# Nanobody substitutions against an Anaerosphaera protein

The target is a copper amine oxidase N-terminal domain-containing protein from Anaerosphaera.

Target sequence: MKKKLFSLLLLFTLLLGISQPTNAQEPIKIWLNGEYLKTDVEPYIENNRTLVPVRVISENFGYEVLWDENSQKITIQDAEVHLELTIGITIAKGKSIDNKTLLLNLDEPAQIKNNRTFVPIRFIAEQFGVNVDWDGENRTVVIGDGYTKPTK

Starting nanobody, numbered sequentially: QVQLVESGGGLVQAGGSLRLSCAASGFIFRIIRVRWYRQAPGKEREWVAAIRFFSGRKYYADSVKGRFTISRDNAKNTVYLQMNSLKPEDTAVYYCNVKDKISESSFAEYWGQGTQVTVSA

Predicted structure:
Amino acid sequence: MKKKLFSLLLLFTLLLGISQPTNAQEPIKIWLNGEYLKTDVEPYIENNRTLVPVRVISENFGYEVLWDENSQKITIQDAEVHLELTIGITIAKGKSIDNKTLLLNLDEPAQIKNNRTFVPIRFIAEQFGVNVDWDGENRTVVIGDGYTKPTK
Amino acid sequence: QVQLVESGGGLVQAGGSLRLSCAASGFIFRIIRVRWYRQAPGKEREWVAAIRFFSGRKYYADSVKGRFTISRDNAKNTVYLQMNSLKPEDTAVYYCNVKDKISESSFAEYWGQGTQVTVSA
């Protein structure tokens, strides 16, 4: 009885060939402004929102990114742009050039995962003024221009 | 090597107009943004205007809003600063600053030599 069950289990495994899809087979990639980002920081989906690593993306747009551990605040800035996000908070602060504070809504709070800060991709689209898209076939978050679907 | 050349400066009476150009030569990989700065004698260099290339968004210091317009011509790798309703306090050397993305994780910043703008009363 046990020998037949073991043999049958082995045969089912081979016949079905449908082992569980492995999560490590196809990591989510980031296309950013003409190239794939070479990073170990992977986007993820939470509550039907795509969350993206804010530092690597912001720096690729040429912004300075500052982290304050005490206030749990990330600052994204240049001479003409100033944005502040606080971990766990869905309201970000922007400053206009004339130093007026703007309140900016996030679809999901800024959050830390694997020692990286993540934000909704909509925040990137709105605040950086760029198009964003999702290529489900190639599991790629598309930010900006120049993306052509792979034909492999 | 990238070289930036500003031009279009000169002497103009108050209320007049000038158009500054910032032209880049040499190999430009991918411009992230261009800024105009100015420096009056005895003063700190101050930011004037910027254009971010991916979005096309334009930004201006309060002192020039409504009078100055930044624009670009991608075919010529040239950025312009149209300066209208000029005032004596706009007298300065004007500089362009270009941030270029030269690799996946590297940037270069270039400065021009400046062009003099003098606005007489």

All structures and outcomes here are computed predictions, untested by experiment.

## Candidate 1

Problem: Binder Arg57, in CDR2, hydrogen-bonds to the backbone of target Glu126 and Gln127. Is p.Arg57Leu predicted to improve or spoil binding?

Solution: It tends to spoil it. No reliable pose emerges, probably because leucine's side chain cannot donate hydrogen bonds.

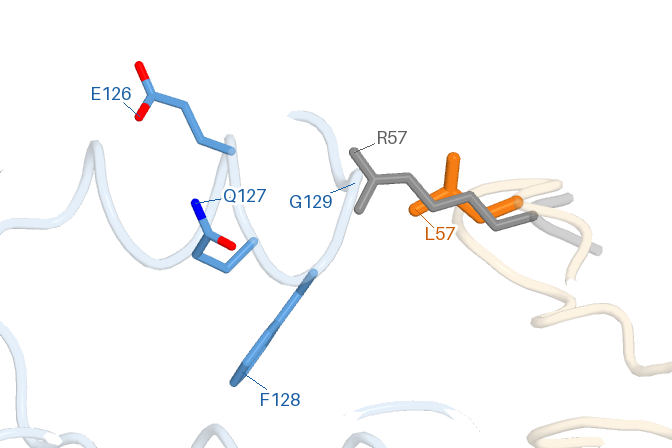
p.Arg57Leu near target Glu126 and Gln127, with the old side chain gray, the new one orange and target residues blue. The close-ups each come from a single predicted structure, whose polar contacts are dashed; only those that persist from model to model count as bonds in the text.

## Candidate 2

Problem: Binder Glu104, in CDR3, rests against target Lys38 and hydrogen-bonds to its backbone. Say we engineer p.Glu104Lys. Predicted gain, loss, or no real change?

Solution: Gain, making this the current lead. Lys104 lies against target Glu35, so removing a negative charge near that acid may help. Elsewhere, binder Arg30 pairs with target Asp145, and binder Lys65 meets target Ile97.

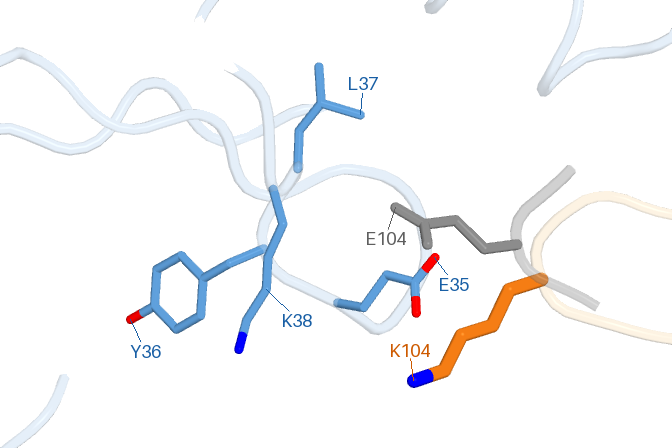
p.Glu104Lys near target Glu35 and Lys38.

## Candidate 3

Problem: Binder Phe107, in CDR3, lies against target Gly62. Classify p.Phe107His by predicted affinity: enhancing, reducing, or neutral.

Solution: Strongly reducing, with no dependable pose. A smaller, more polar ring may cover the glycine's backbone poorly.

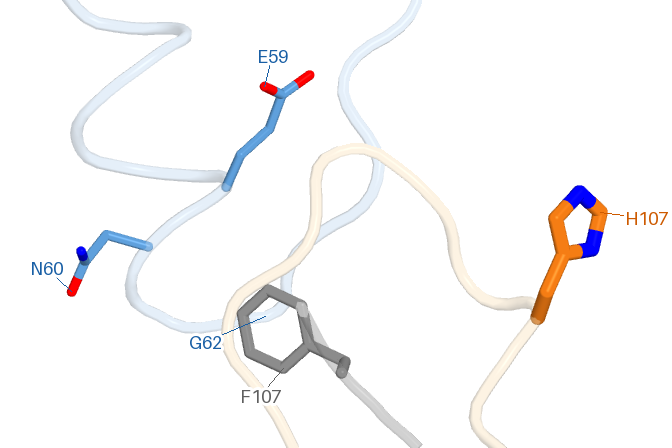
p.Phe107His, overlaid on the earlier pose, near target Asn60 and Gly62.

## Candidate 4

Problem: Binder Tyr59, in CDR2, contacts target Glu80 and Val81. Does p.Tyr59Ile make the modelled association less stable?

Solution: Yes, much less. The complex is no longer convincingly placed, suggesting that branched isoleucine cannot replace the ring's reach and flat face.

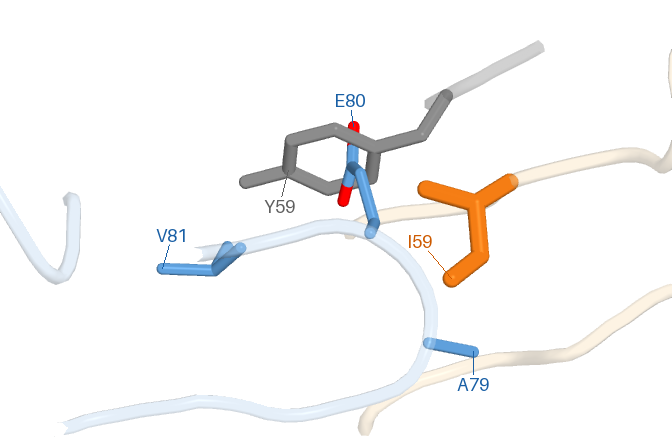
p.Tyr59Ile near target Glu80 and Val81.

## Candidate 5

Problem: Binder Arg52, in CDR2, forms salt bridges with target Asp78 and Glu80, leans on Tyr63, and hydrogen-bonds to Tyr63 and the Phe61 backbone. Is p.Arg52Lys expected to improve or spoil binding?

Solution: It improves it greatly and becomes the current lead. Lys52 keeps the salt bridges and Tyr63 packing but drops the hydrogen bonds. Binder Arg35 and Trp47 gain contacts with target Glu80, while binder Arg33 and Arg30 lose salt bridges. The slimmer lysine may let its neighbors settle around Glu80, though these contacts hardly explain so large a gain.

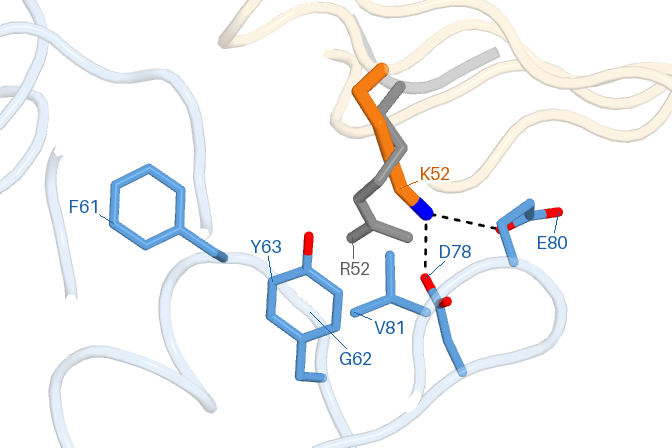
p.Arg52Lys near target Tyr63, Asp78 and Glu80.

## Candidate 6

Problem: Binder Phe54, in CDR2, nestles among target Phe61, Tyr63, Phe128 and Val130. With p.Phe54Ile, do we predict gain, loss, or no real change?

Solution: Loss. Ile54 keeps only Phe61 from that group and picks up target Asn33. This largely aromatic patch apparently needs a broad ring.

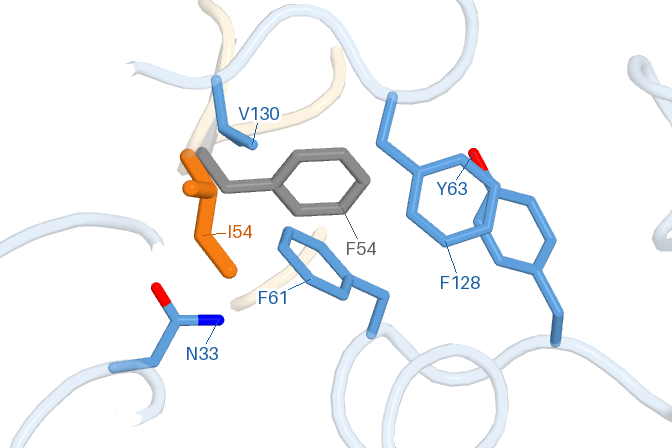
p.Phe54Ile near target Phe61, Tyr63, Phe128 and Val130.

## Candidate 7

Problem: Binder Arg35, in CDR1, forms salt bridges with target Asp78 and Glu80 and presses against the latter. Classify the predicted effect of p.Arg35His on affinity.

Solution: Strongly reducing. His35 keeps only a hydrogen bond to Glu80, and binder Trp47 loses hold of that residue. Shorter and mostly uncharged, histidine probably cannot satisfy the acidic pair.

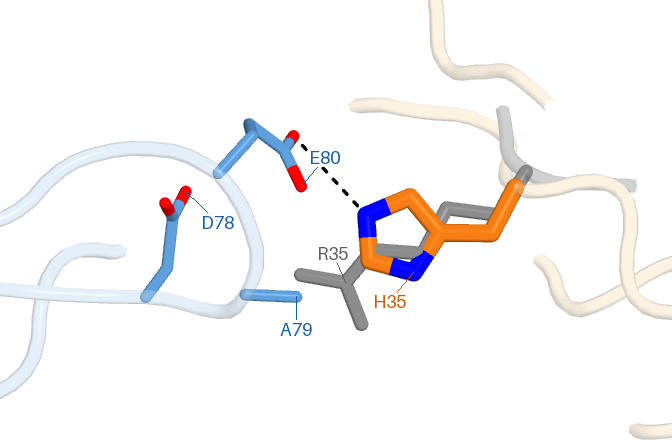
p.Arg35His near target Asp78 and Glu80.

## Candidate 8

Problem: Binder Ser55, in CDR2, sits against target Gly129. Does p.Ser55Val destabilize the predicted complex?

Solution: Yes, severely, leaving no trustworthy pose. So close to the target's backbone, there may be no room for a larger side chain.

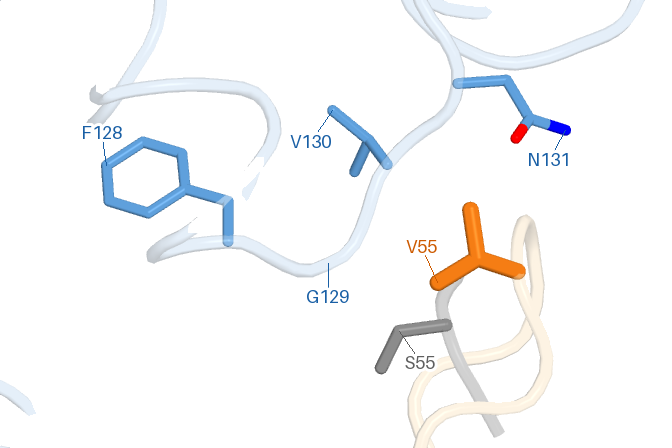
p.Ser55Val near target Phe128, Gly129 and Val130.

## Candidate 9

Problem: Binder Tyr59 still rests on target Glu80 and Val81. Should p.Tyr59Lys improve or spoil predicted binding?

Solution: It spoils it badly, and the pose becomes uncertain. A positive charge near Glu80 sounds attractive, but together with the isoleucine result, this suggests the ring matters more.

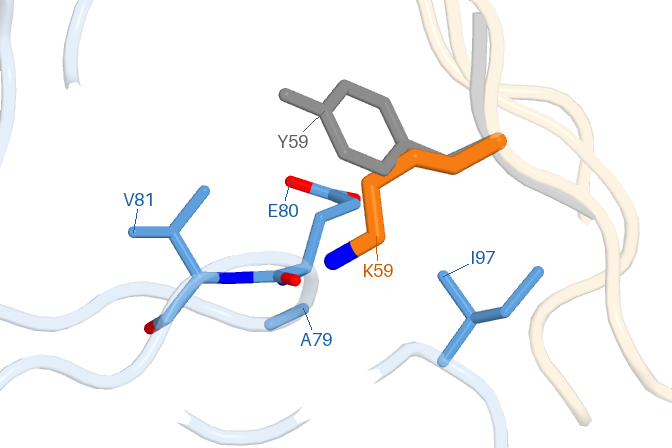
p.Tyr59Lys, overlaid on the earlier pose, near target Glu80 and Val81.

## Candidate 10

Problem: Binder Ala50, in CDR2, touches target Glu80. Say we introduce p.Ala50Val. Gain, loss, or no real change in computed binding?

Solution: Loss. Val50 still touches Glu80, but binder Arg35 loses its salt bridge to target Asp78, and binder Trp47 its hydrogen bond to Glu80. The added bulk probably disturbs this network, outweighing new contacts elsewhere.

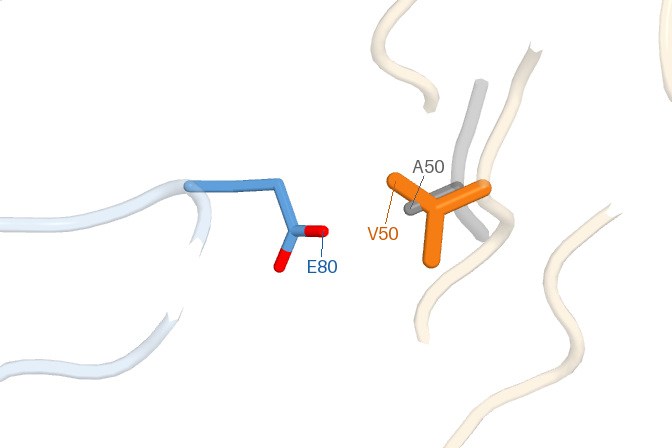
p.Ala50Val beside target Glu80.

## Candidate 11

Problem: Binder Arg57 bonds to the backbone of target Glu126 and Gln127, at a helix end. Is p.Arg57Lys predicted to be affinity-enhancing, affinity-reducing, or neutral?

Solution: Affinity-reducing. Lys57 bonds to the same residues, so the contacts do not explain the decline. Arginine's broader guanidinium group may cap the helix better.

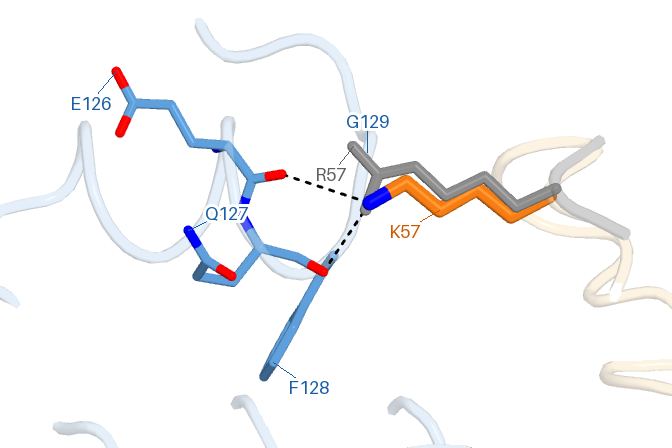
p.Arg57Lys near target Glu126 and Gln127.

## Candidate 12

Problem: Binder Arg30, in CDR1, leans on target Asn33. Is the association expected to be less stable with p.Arg30Glu?

Solution: Yes, far less, with no credible pose. The new negative charge may be repelled by acids such as target Asp145.

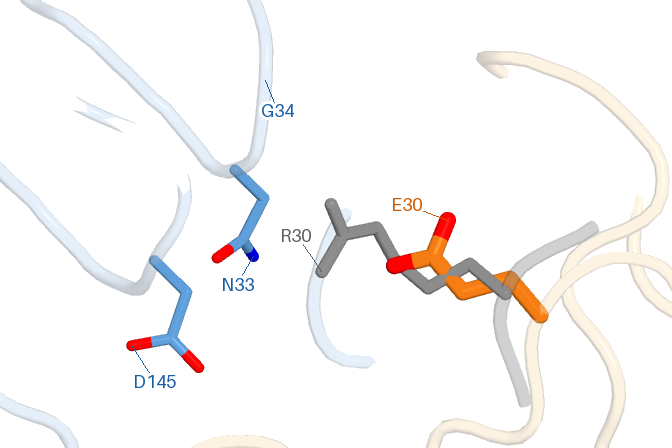
p.Arg30Glu near target Asn33 and Asp145.

## Candidate 13

Problem: Binder Phe54 occupies the patch of target Phe61, Tyr63, Phe128 and Val130. Does p.Phe54Lys tend to improve or spoil modelled binding?

Solution: It spoils it badly. Lys54 keeps only Phe61 and forms a salt bridge with target Asp145, apparently poor compensation for uncovering the hydrophobic patch.

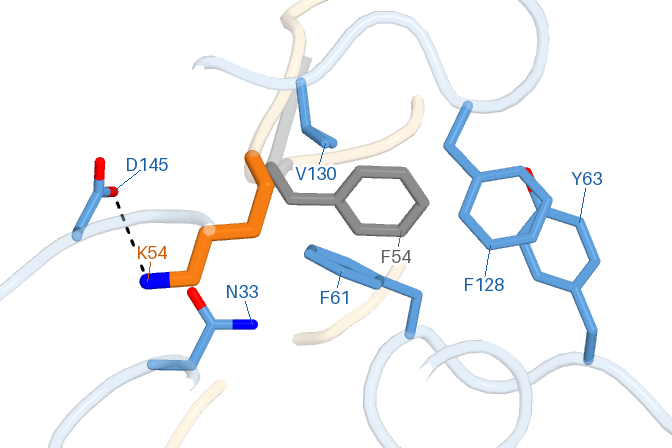
p.Phe54Lys near target Phe61, Phe128 and Asp145.

## Candidate 14

Problem: Binder Ser55 abuts target Gly129. Suppose we make p.Ser55His. Predicted gain, loss, or no real change?

Solution: A large loss. His55 keeps Gly129 and hydrogen-bonds to the target's Phe128 backbone, but the pose shifts and binder Phe54 loses target Tyr63 and Phe128. As with valine, crowding is the likely cause.

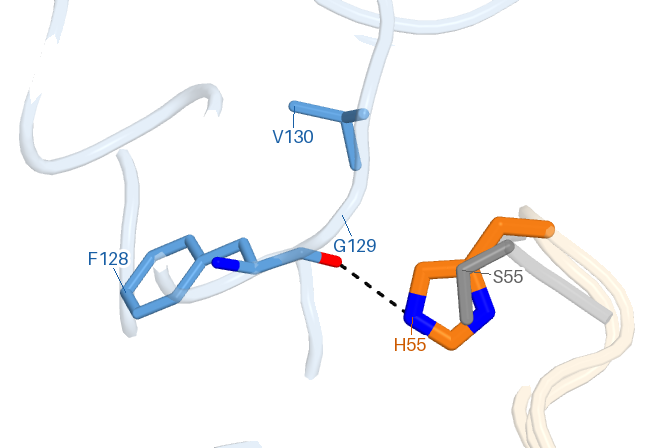
p.Ser55His near target Phe128 and Gly129.

## Candidate 15

Problem: Binder Lys104 lies against target Glu35. Classify p.Lys104Gln by its expected effect on affinity.

Solution: Affinity-enhancing, and now the current lead. Gln104 contacts target Glu35, Leu37 and Lys38 and hydrogen-bonds to the backbone of Tyr36 and Lys38. Binder Lys101 also gains hydrogen bonds to target Asn60. A neutral amide, both donor and acceptor, seems to suit this mixed-charge loop better than either charge.

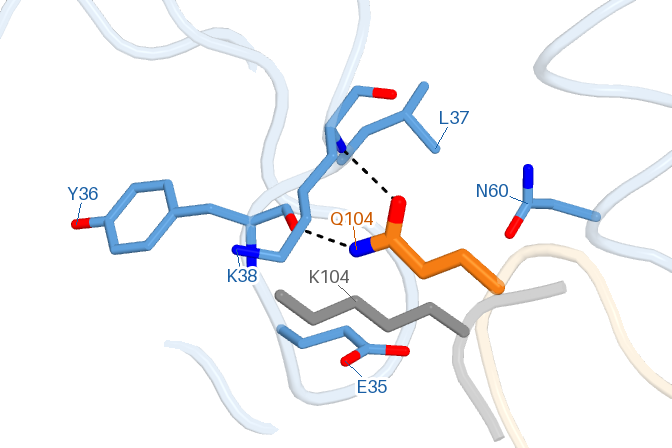
p.Lys104Gln near target Glu35, Tyr36, Leu37 and Lys38.

## Candidate 16

Problem: In this new lead, binder Ala50 still touches target Glu80. Does p.Ala50Val make the predicted association less stable here?

Solution: Yes. Val50 keeps Glu80, but binder Arg35 again loses target Asp78, and binder Lys52 slips off target Tyr63. Despite small additions elsewhere, the repeat points to crowding.

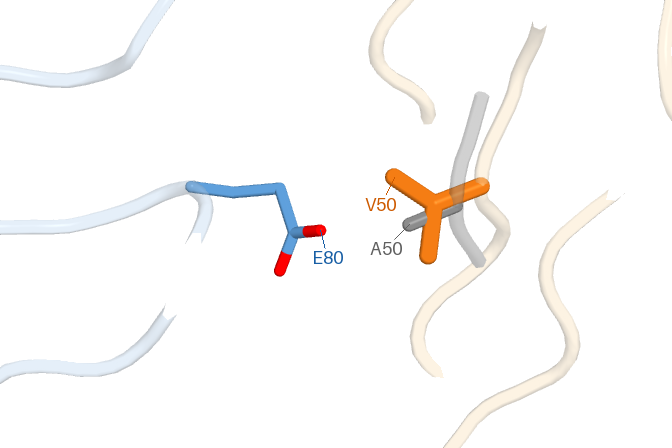
p.Ala50Val next to target Glu80.

## Candidate 17

Problem: Binder Ala50 offers target Glu80 only a methyl group. Is p.Ala50His predicted to improve or spoil binding?

Solution: It spoils it severely, and no reliable pose remains. Histidine could in principle hydrogen-bond to the acid, but it probably fits even worse than valine.

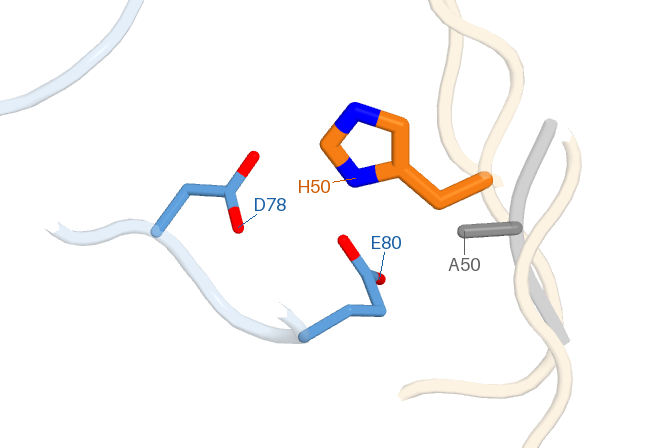
p.Ala50His near target Asp78 and Glu80.

## What the predictions favor

The best design overall is candidate 15, carrying p.Arg52Lys and p.Glu104Gln. It has a confidently modelled interface and is predicted to bind far better than the starting nanobody.

Final sequence: QVQLVESGGGLVQAGGSLRLSCAASGFIFRIIRVRWYRQAPGKEREWVAAIKFFSGRKYYADSVKGRFTISRDNAKNTVYLQMNSLKPEDTAVYYCNVKDKISQSSFAEYWGQGTQVTVSA

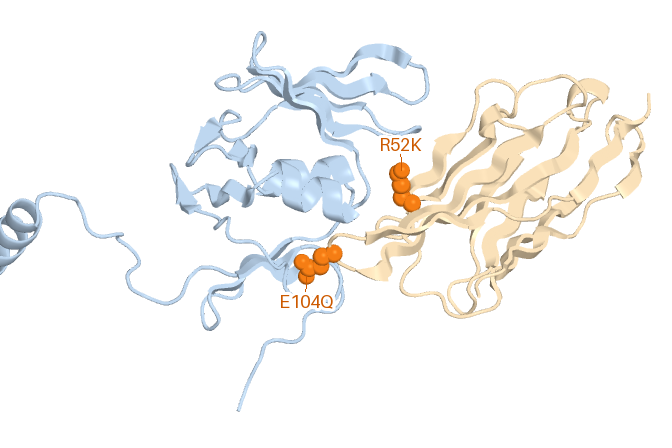
The final complex, with the target pale blue, the binder pale orange and the side chains that differ from the start as orange spheres.

At target Asp78 and Glu80, the predictions favor long, positive side chains: binder Arg35 and Lys52, with little Ala50 leaving them room. They favor aromatic rings at binder Phe54, against target Phe61, Tyr63 and Phe128; at binder Tyr59, against target Glu80 and Val81; and at binder Phe107, against target Asn60 and Gly62.

The target's exposed backbone is best met by binder Arg57 at Glu126 and Gln127, binder Gln104 at Tyr36 and Lys38, and compact binder Ser55 at Gly129. Binder Arg30 is worth keeping beside target Asn33.

In the binder, the predictions argue against bulk at 50 or 55, an acid at 30 or 104, and replacing the rings or Arg35. Swapping arginine for lysine depends on the site: it is favored at 52 and disfavored at 57.